Student: An arginine stands out in this site, on a helix just ahead of a leucine-rich tail. The target is a bacterial DUF433 domain-containing protein: MPAVQTGYEHISLDDRKVPIIAGTTMKVVELVQEKIAYGWSAEELHFQHPSLTLGQIYSALAYYADHHDEFDGKIEKVMESVDAMRRSAGPSPLLQRLKAKGLL

The starting design is a 92-residue minibinder: SYERNLGRLIQYIEALDAKGREQQDPELVESYERMFEEILRNWSKMSEEERRRILRILRKMAIQAYEDVLEDAAQPGLTPEQNAERRRRKRQ

A model of the two together, with the target as the first chain:
């Protein structure tokens, strides 16, 4: 169900109010995080996602730019949860195995 | 900054290991182990830019891992293995 409040032709909210590219399962945050992680331009994003149009990609980037405080805040909360999970898990057997192999 | 970035790498090792163990997904933990072995073999030989790029990719992976945990909670009645298979098919 598209959300009237996005204001972006290619951007809708899914049933959990997560911004997506309309008609796909691609979340705006997922596309943006790929751009950030790999240093990709919009054109490279298009090459990597040939089922998306440049209009969809630019709309997602523009939506992120206009709502970046909300996205950055949500990402910060996710990272806080990642850190909490890391700390609550106790000593990492993987880290110990890597040390035992002399890699650390 | 080298020591800071190594510290962050270690935190990502711990975070992704914790995620794989909580999901009871040994294939995922094994894939993380192979990835971190390759990263660590080359870490001191990388440029600062290459290490920062690796850390950005690991950050993306960590964010995605938490999102998957939330998706599993939204699918009650599935075993951890069934959720892992669902995630593999979805990620295709």
């Amino acid at each position: 169900m598209p959300a009237v409040q996005t204001g972006y032709e290619h951007i809708s909210l899914d049933d959990r109010k997560v911004p997506i590219i309309a008609g796909t399962t691609m979340k705006v945050v997922e596309l943006v995080q790929e751009k950030i992680a790999y240093g990709w331009s919009a054109e490279e994003l298009h090459f990597q996602h040939p089922s998306l149009t440049l209009g969809q990609i630019y709309s997602a980037l523009a939506y992120y730019a206009d709502h970046h405080d909300e996205f950055d805040g949500k990402i910060e909360k996710v990272m806080e949860s990642v850190d909490a999970m890391r700390r609550s898990a106790g000593p990492s057997p993987l880290l110990q195995r890597l040390k035992a192999k002399g890699l650390l | 900054s080298y020591e800071r970035n190594l510290g962050r790498l270690i935190q990502y090792i711990e975070a992704l290991d914790a995620k794989g163990r909580e999901q009871q997904d040994p294939e995922l933990v094994e894939s993380y182990e192979r990835m971190f072995e390759e990263i660590l073999r080359n870490w001191s030989k990388m440029s600062e830019e290459e290490r920062r790029r690796i850390l950005r990719i690991l950050r993306k992976m960590a964010i995605q891992a938490y999102e998957d945990v939330l998706e599993d909670a939204a699918q009650p009645g599935l075993t951890p293995e069934q959720n892992a298979e669902r995630r593999r098919r979805k990620r295709q």

How do they meet?

Tutor: The structures here are computed, and each effect on binding comes from a calculation rather than an experiment. That arginine, target Arg86, forms a salt bridge with binder Glu14. Binder helices 1 and 2 hold the target's tail at Leu94, Leu95, Leu98, Leu103 and Leu104, while helix 3 lies across the target helices bearing Gln33 and Val78. Each mutant is compared with its parent, the best design so far.

Student: What happens with p.Tyr12Arg and p.Ile13Thr in helix 1?

Tutor: Tyr12 grazes target Met79, and Ile13 rests against target Leu94, Leu95 and Leu98. This mutant is expected to be a much weaker binder. It cannot be placed reliably, perhaps because small, polar threonine suits the leucines poorly, though Arg12 may contribute.

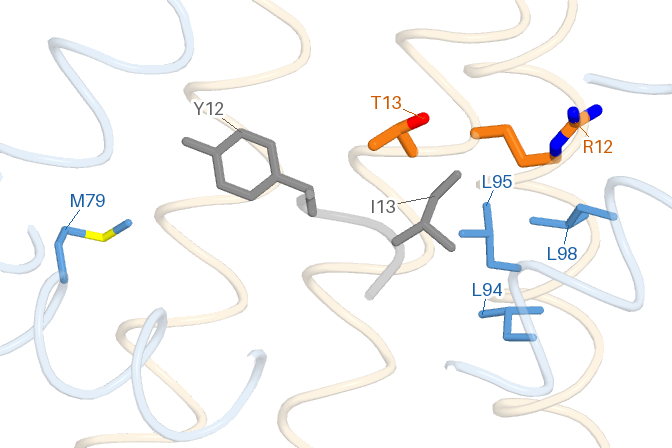
Replacements p.Ile13Thr and p.Tyr12Arg are laid onto the parent's pose, with old side chains gray, new ones orange, and target Met79, Leu94, Leu95 and Leu98 blue. Each close-up shows one of several predicted models, with close polar atoms joined by dashes; some don't hold up in repeat predictions, and the text doesn't count them.

Student: And p.Ala15Met with p.Val29Ile?

Tutor: Ala15 in helix 1 touches target Arg86, and Val29 in helix 2 skims target Arg97. Predicted binding is about the same, so the parent stays. Met15 also reaches target Met79, Val82 and Asp83, but the added contact brings no evident benefit.

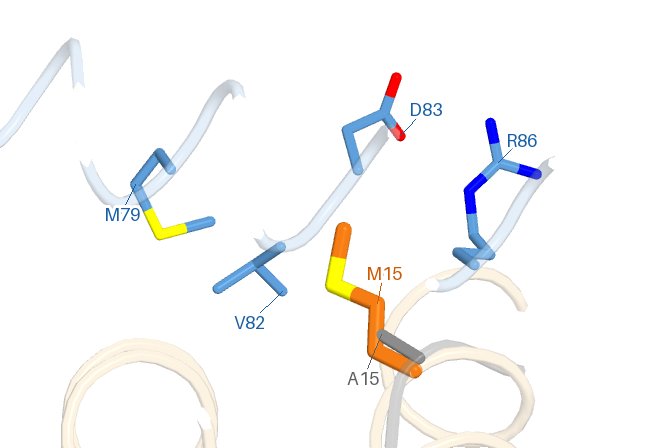
Replacement p.Ala15Met is shown with target Met79, Val82, Asp83 and Arg86.

Student: What about p.Tyr12Arg, p.Glu14Lys and p.Glu22Arg?

Tutor: Besides its salt bridge, Glu14 contacts target Ser92 and Leu95. Its helix 1 neighbours Tyr12 and Glu22 only brush target Met79 and Met85, respectively. A far weaker binder is expected, with no dependable pose. Lysine facing target Arg86 plausibly turns attraction into repulsion, although all three replacements add positive charge.

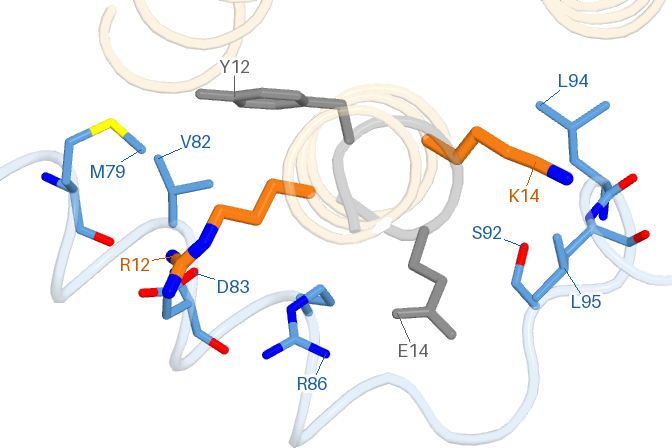
Replacements p.Glu14Lys and p.Tyr12Arg are overlaid on the parent's pose near target Met79, Arg86, Ser92 and Leu95.

Student: How do p.Ile13Ser, p.Ala18Trp and p.Glu37Gln fare?

Tutor: Ile13 sits on the tail leucines, and Ala18 lightly meets target Met85, Arg86 and Ala89. Glu37 in helix 2 pairs with target Lys101 and touches Leu103. The mutant is expected to bind much more weakly. The pose shifts: Ser13 hardly reaches the leucines, Trp18 lies on target Met85, and the salt bridges from binder positions 14 and 37 disappear. Lost hydrophobic bulk at position 13 is one likely cause.

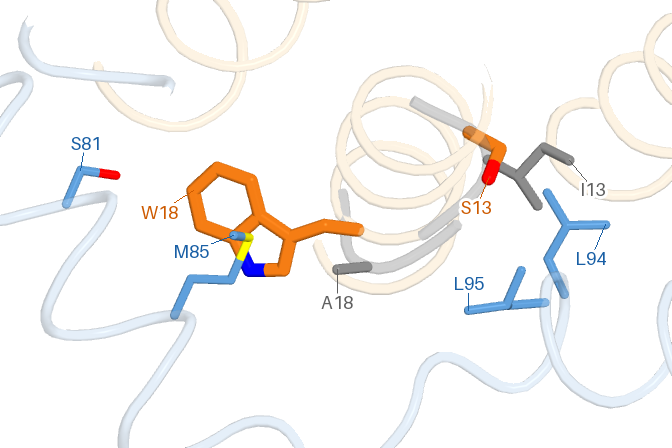
Replacements p.Ile13Ser and p.Ala18Trp appear near target Met85, Leu94 and Leu95, with the parent laid onto the new pose.

Student: And p.Arg21Thr with p.Ile57Val?

Tutor: Arg21 in helix 1 leans on target Pro93, and Ile57 in helix 3 on target Ala37 and Tyr38. The prediction is a much weaker binder. Neither shorter side chain keeps a steady contact, and binder Arg56 loses its hydrogen bond to the backbone of target Ile36. Shortening both may loosen two separate parts of the interface.

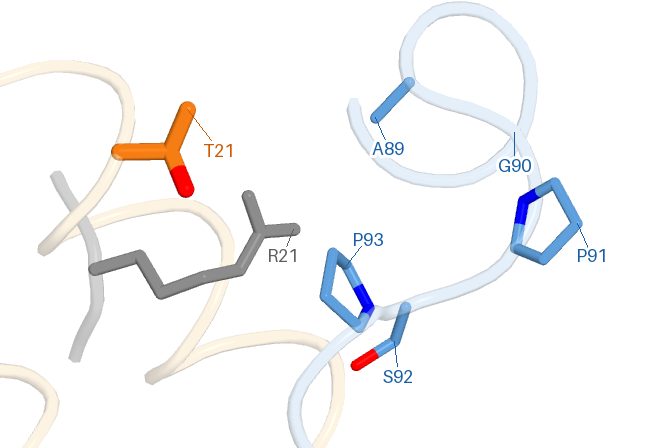
Replacement p.Arg21Thr is shown beside target Ala89 through Pro93.

Student: What do p.Glu33Leu and p.Tyr66Leu do?

Tutor: Glu33 in helix 2 touches target Leu94 and forms salt bridges with Arg97 and Lys101. Tyr66 in helix 3 covers target Val78, Ser81 and Val82. Far weaker binding is expected, and no clear pose emerges. Leucine supplies neither the charge nor the broad ring, so either loss could matter.

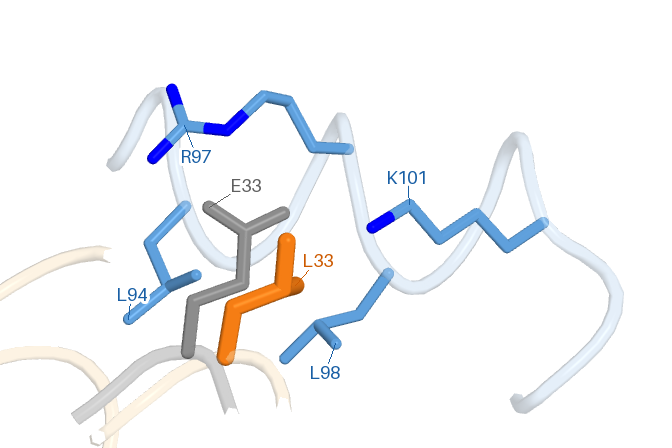
Replacement p.Glu33Leu is laid onto the parent's pose by target Leu94, Arg97, Leu98 and Lys101.

Student: What about p.Leu6Phe and p.Leu40Lys?

Tutor: Leu6 in helix 1 just reaches target Leu104, while Leu40 in helix 2 nestles against target Leu98, Leu103 and Leu104. This is expected to be a much weaker binder. Its placement is uncertain, but a charge among those leucines is the likelier problem.

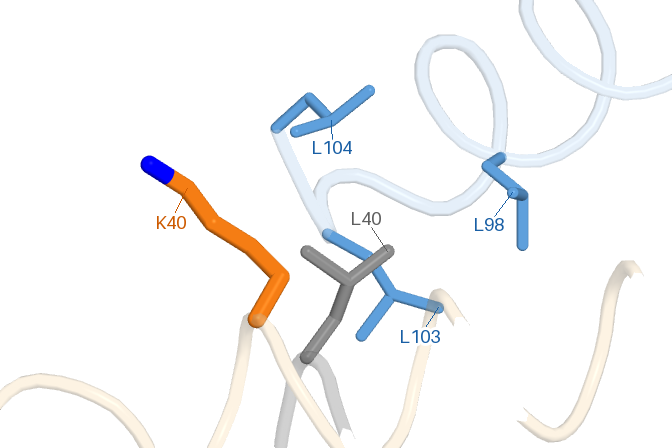
Replacement p.Leu40Lys is overlaid on the parent's pose beside target Leu98, Leu103 and Leu104.

Student: And p.Ile10Leu, p.Arg21Tyr and p.Lys60Arg?

Tutor: Ile10 in helix 1 contacts target Leu95 and Leu104, and Arg21 meets target Pro93. Lys60 in helix 3 lies along target Gln33, Glu34 and Ala37. Predicted binding falls sharply. With no trustworthy pose, contacts cannot explain why.

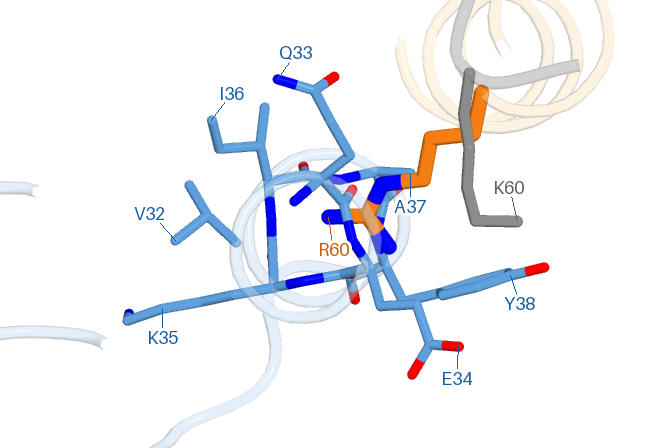
Replacement p.Lys60Arg is laid onto the parent's pose near target Gln33, Glu34 and Ala37.

Student: What comes of p.Ala18Glu with p.Arg21Trp?

Tutor: Ala18 skims target Met85, Arg86 and Ala89, and Arg21 rests on target Pro93. Again a far weaker binder is expected, without a reliable pose. Every mutant replacing Arg21 fares badly, which suggests it matters, though it never changes alone.

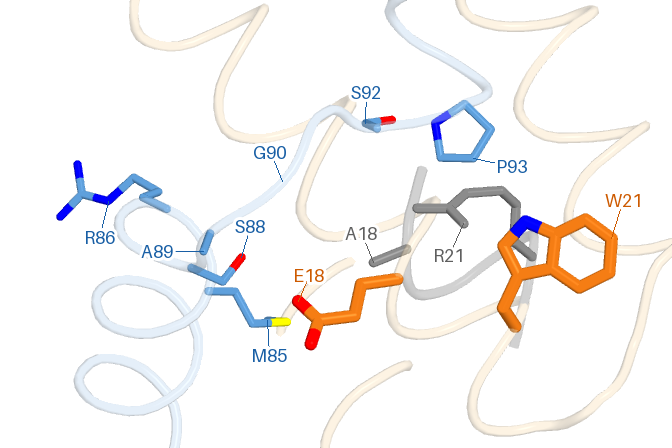
Replacements p.Ala18Glu and p.Arg21Trp are shown with target Met85, Arg86, Ala89 and Pro93.

Student: How about p.Lys19Leu and p.Ile63Arg?

Tutor: Lys19 in helix 1 grazes target Met85, and Ile63 in helix 3 contacts target Ile75, Val78 and Met79. This mutant is expected to be a stronger binder and becomes the parent. Leu19 settles against target Val82 and Met85. Arg63 keeps target Ile75 and Val78 and adds a hydrogen bond to Gln33. Leucine probably suits its nonpolar patch, while arginine offers both a greasy stem and a polar tip; either could explain the gain.

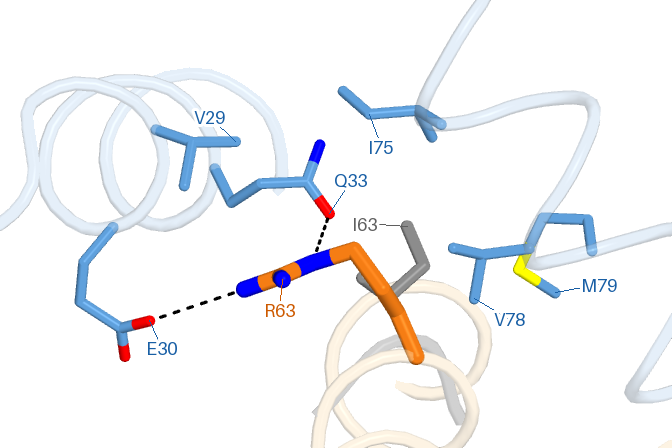
Replacement p.Ile63Arg is shown with target Gln33, Ile75, Val78 and Met79.

Student: And p.Glu33Asp with p.Glu37Met?

Tutor: Both glutamates pair with target Lys101, and Glu33 also with target Arg97. Expected binding is essentially unchanged, so neither replacement is kept. Asp33 preserves both its salt bridges, and Met37 lies against target Lys101 and Leu103. One acid here may be enough.

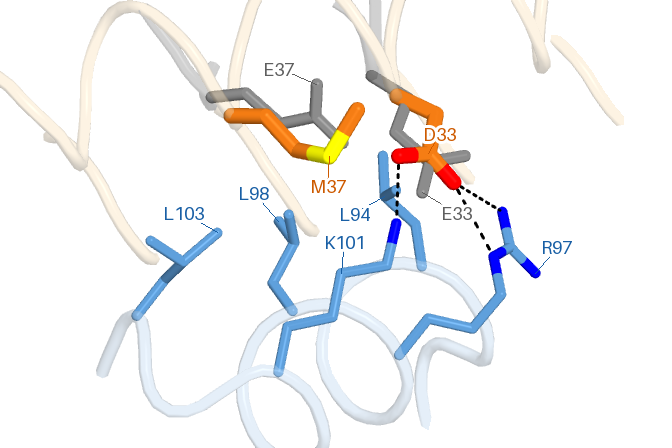
Replacements p.Glu33Asp and p.Glu37Met appear with target Leu94, Arg97, Lys101 and Leu103.

Student: What about p.Gln11Glu, p.Glu37Ala and p.Lys60Leu?

Tutor: Gln11 in helix 1 touches target Arg86, Glu37 meets target Lys101 and Leu103, and Lys60 spans target Gln33, Glu34, Ala37 and Tyr38. A comparable binder is predicted, and the parent stays. Glu11 sits near the like charge of target Asp83, binder Ala37 loses the salt bridge, and Leu60 keeps lysine's contacts. Position 60 apparently needs no charge.

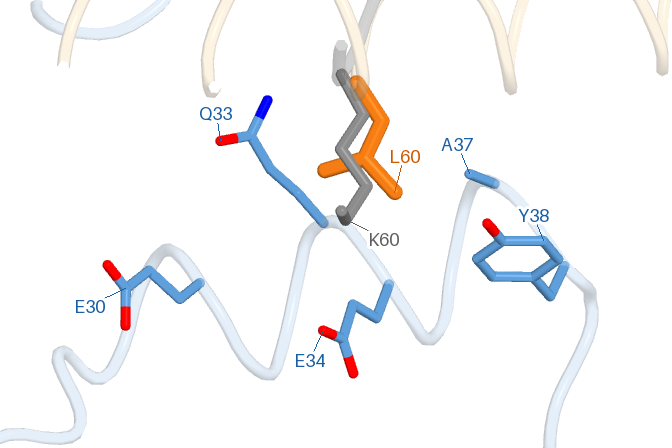
Replacement p.Lys60Leu is shown with target Gln33, Glu34, Ala37 and Tyr38.

Student: And if p.Lys60Leu comes with p.Leu19Ala?

Tutor: Lys60 has those same neighbours, and Leu19 contacts target Val82 and Met85. Neither stronger nor weaker binding is expected, so the parent remains. Leu60 again preserves the packing, while Ala19 retains only target Met85, suggesting that bulk at position 19 is dispensable.

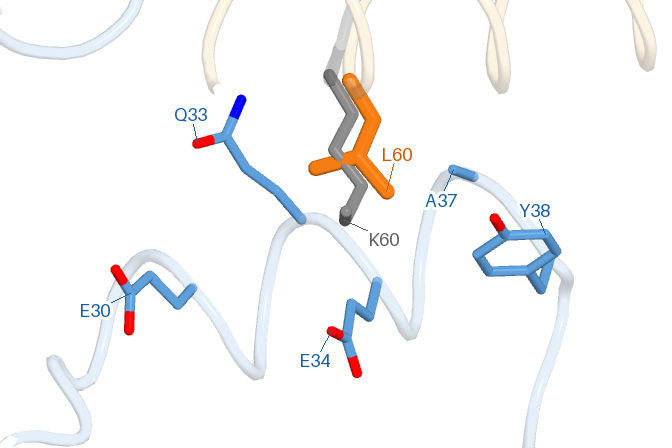
Replacement p.Lys60Leu appears beside target Glu30, Gln33, Glu34, Ala37 and Tyr38.

Student: What of p.Ile57Pro, p.Lys60Leu and p.Gln64Arg, all in helix 3?

Tutor: Ile57 and Lys60 share target Ala37 and Tyr38, with Lys60 extending to target Gln33 and Glu34. Gln64 scarcely reaches target Glu30. A stronger binder is expected, and all three replacements pass to the new parent. Pro57 and Leu60 keep most of the packing, while Arg64 forms salt bridges with target Glu30 and Glu34. That charge pairing is the likeliest reason, though no mutant isolates it.

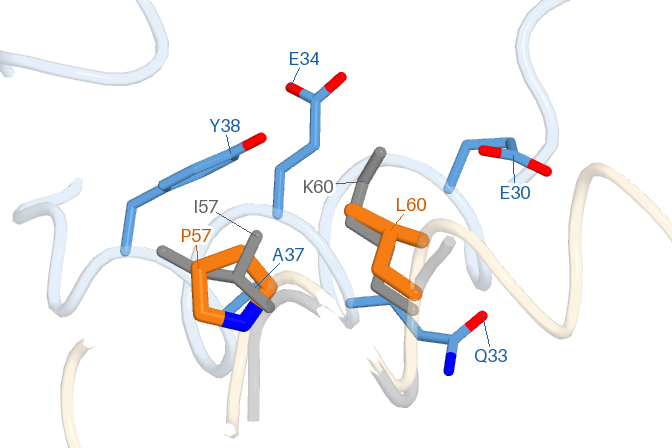
Replacements p.Lys60Leu and p.Ile57Pro are shown with target Gln33, Glu34, Ala37 and Tyr38.

Student: How do p.Phe36Glu, p.Arg63Lys and p.Tyr66Arg fare?

Tutor: Phe36 in helix 2 brushes target Leu94 and Leu98. Arg63 now engages target Glu30, Gln33 and Val78, and Tyr66 covers target Val78, Ser81, Val82 and Met85. The mutant is expected to be a far weaker binder. It adopts a different pose, where Glu36 pairs with target Arg97 but Lys63 and Arg66 make no lasting contact. Helix 3 probably loses an important foothold.

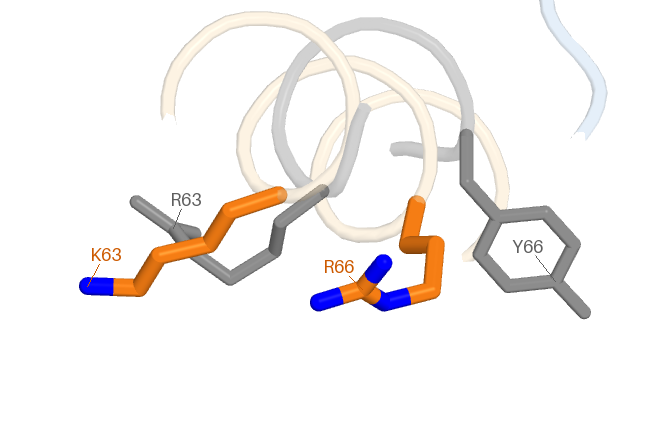
Replacements p.Arg63Lys and p.Tyr66Arg appear with the parent laid onto the new pose and no target residue close enough to draw.

Student: And p.Gln11Glu with p.Glu22Lys?

Tutor: Gln11 touches target Arg86, and Glu22 now rests on target Met85. Predicted binding holds level, and the parent stays. Lys22 loses its contact, while Glu11 gains a salt bridge to target Arg86, perhaps offset by repulsion from target Asp83.

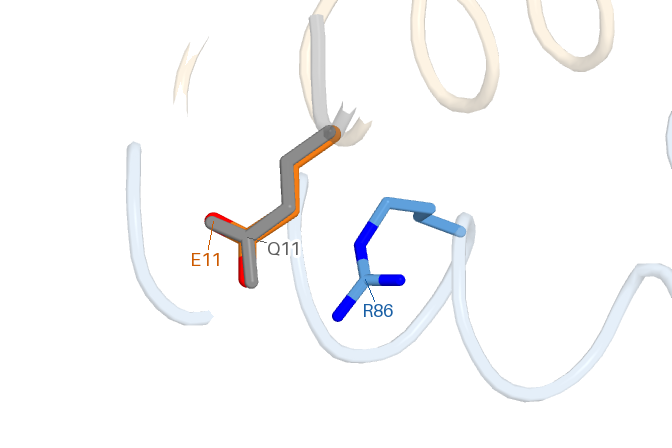
Replacement p.Gln11Glu is shown with target Arg86.

Student: What about p.Gln11Glu with p.Pro57Ile?

Tutor: Gln11 meets target Arg86, and Pro57 sits on target Ala37 and Tyr38. This is expected to be a similarly strong binder and is not kept. Glu11 again lies near target Asp83, and Ile57 covers the same residues as proline, so proline seems unnecessary for the earlier gain.

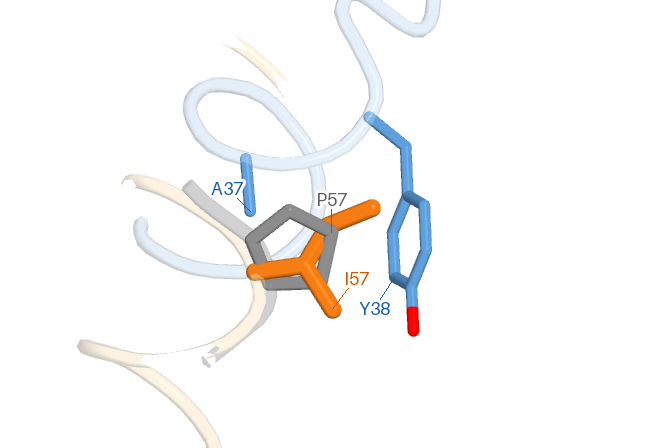
Replacement p.Pro57Ile is shown with target Ala37 and Tyr38.

Student: Which design is best overall?

Tutor: The one carrying p.Lys19Leu, p.Ile57Pro, p.Lys60Leu, p.Ile63Arg and p.Gln64Arg, which is expected to be a much stronger binder than the start: SYERNLGRLIQYIEALDALGREQQDPELVESYERMFEEILRNWSKMSEEERRRILRPLRLMARRAYEDVLEDAAQPGLTPEQNAERRRRKRQ

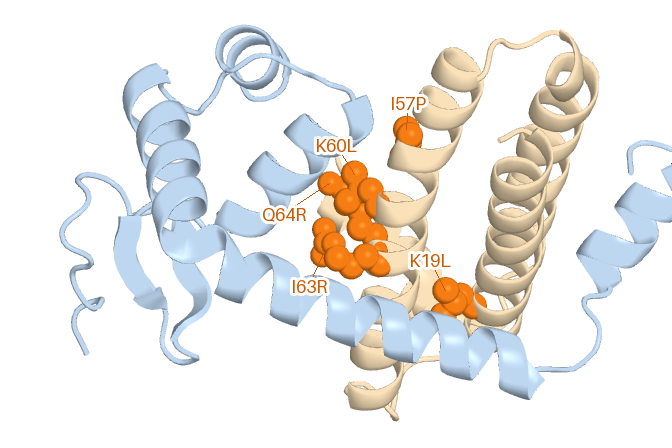
The final complex shows the target in pale blue, the binder in pale orange, and side chains that differ from the start as orange spheres.

Student: So what does this target want from a binder?

Tutor: The predictions favor hydrophobic side chains at binder positions 10, 13 and 40 against the tail leucines. Around them sit acids: Glu14 for target Arg86, Asp17 for hydrogen bonds to target Ser92 and the Leu94 backbone, and glutamate or aspartate at 33 for target Arg97 and Lys101. They also favor keeping Arg21 on target Pro93.

On helix 3, they favor arginines at 63 and 64 facing target Glu30, Gln33 and Glu34, tyrosine at 66 over target Val78 and Val82, and isoleucine or proline at 57. Binder positions 11, 15, 19, 37 and 60 tolerate some variation. Since the replacements come in groups, individual blame is inferred, but the predictions argue against small polar or charged residues on the leucine patch, a positive charge at 14, and stripping the acid from 33 or the ring from 66.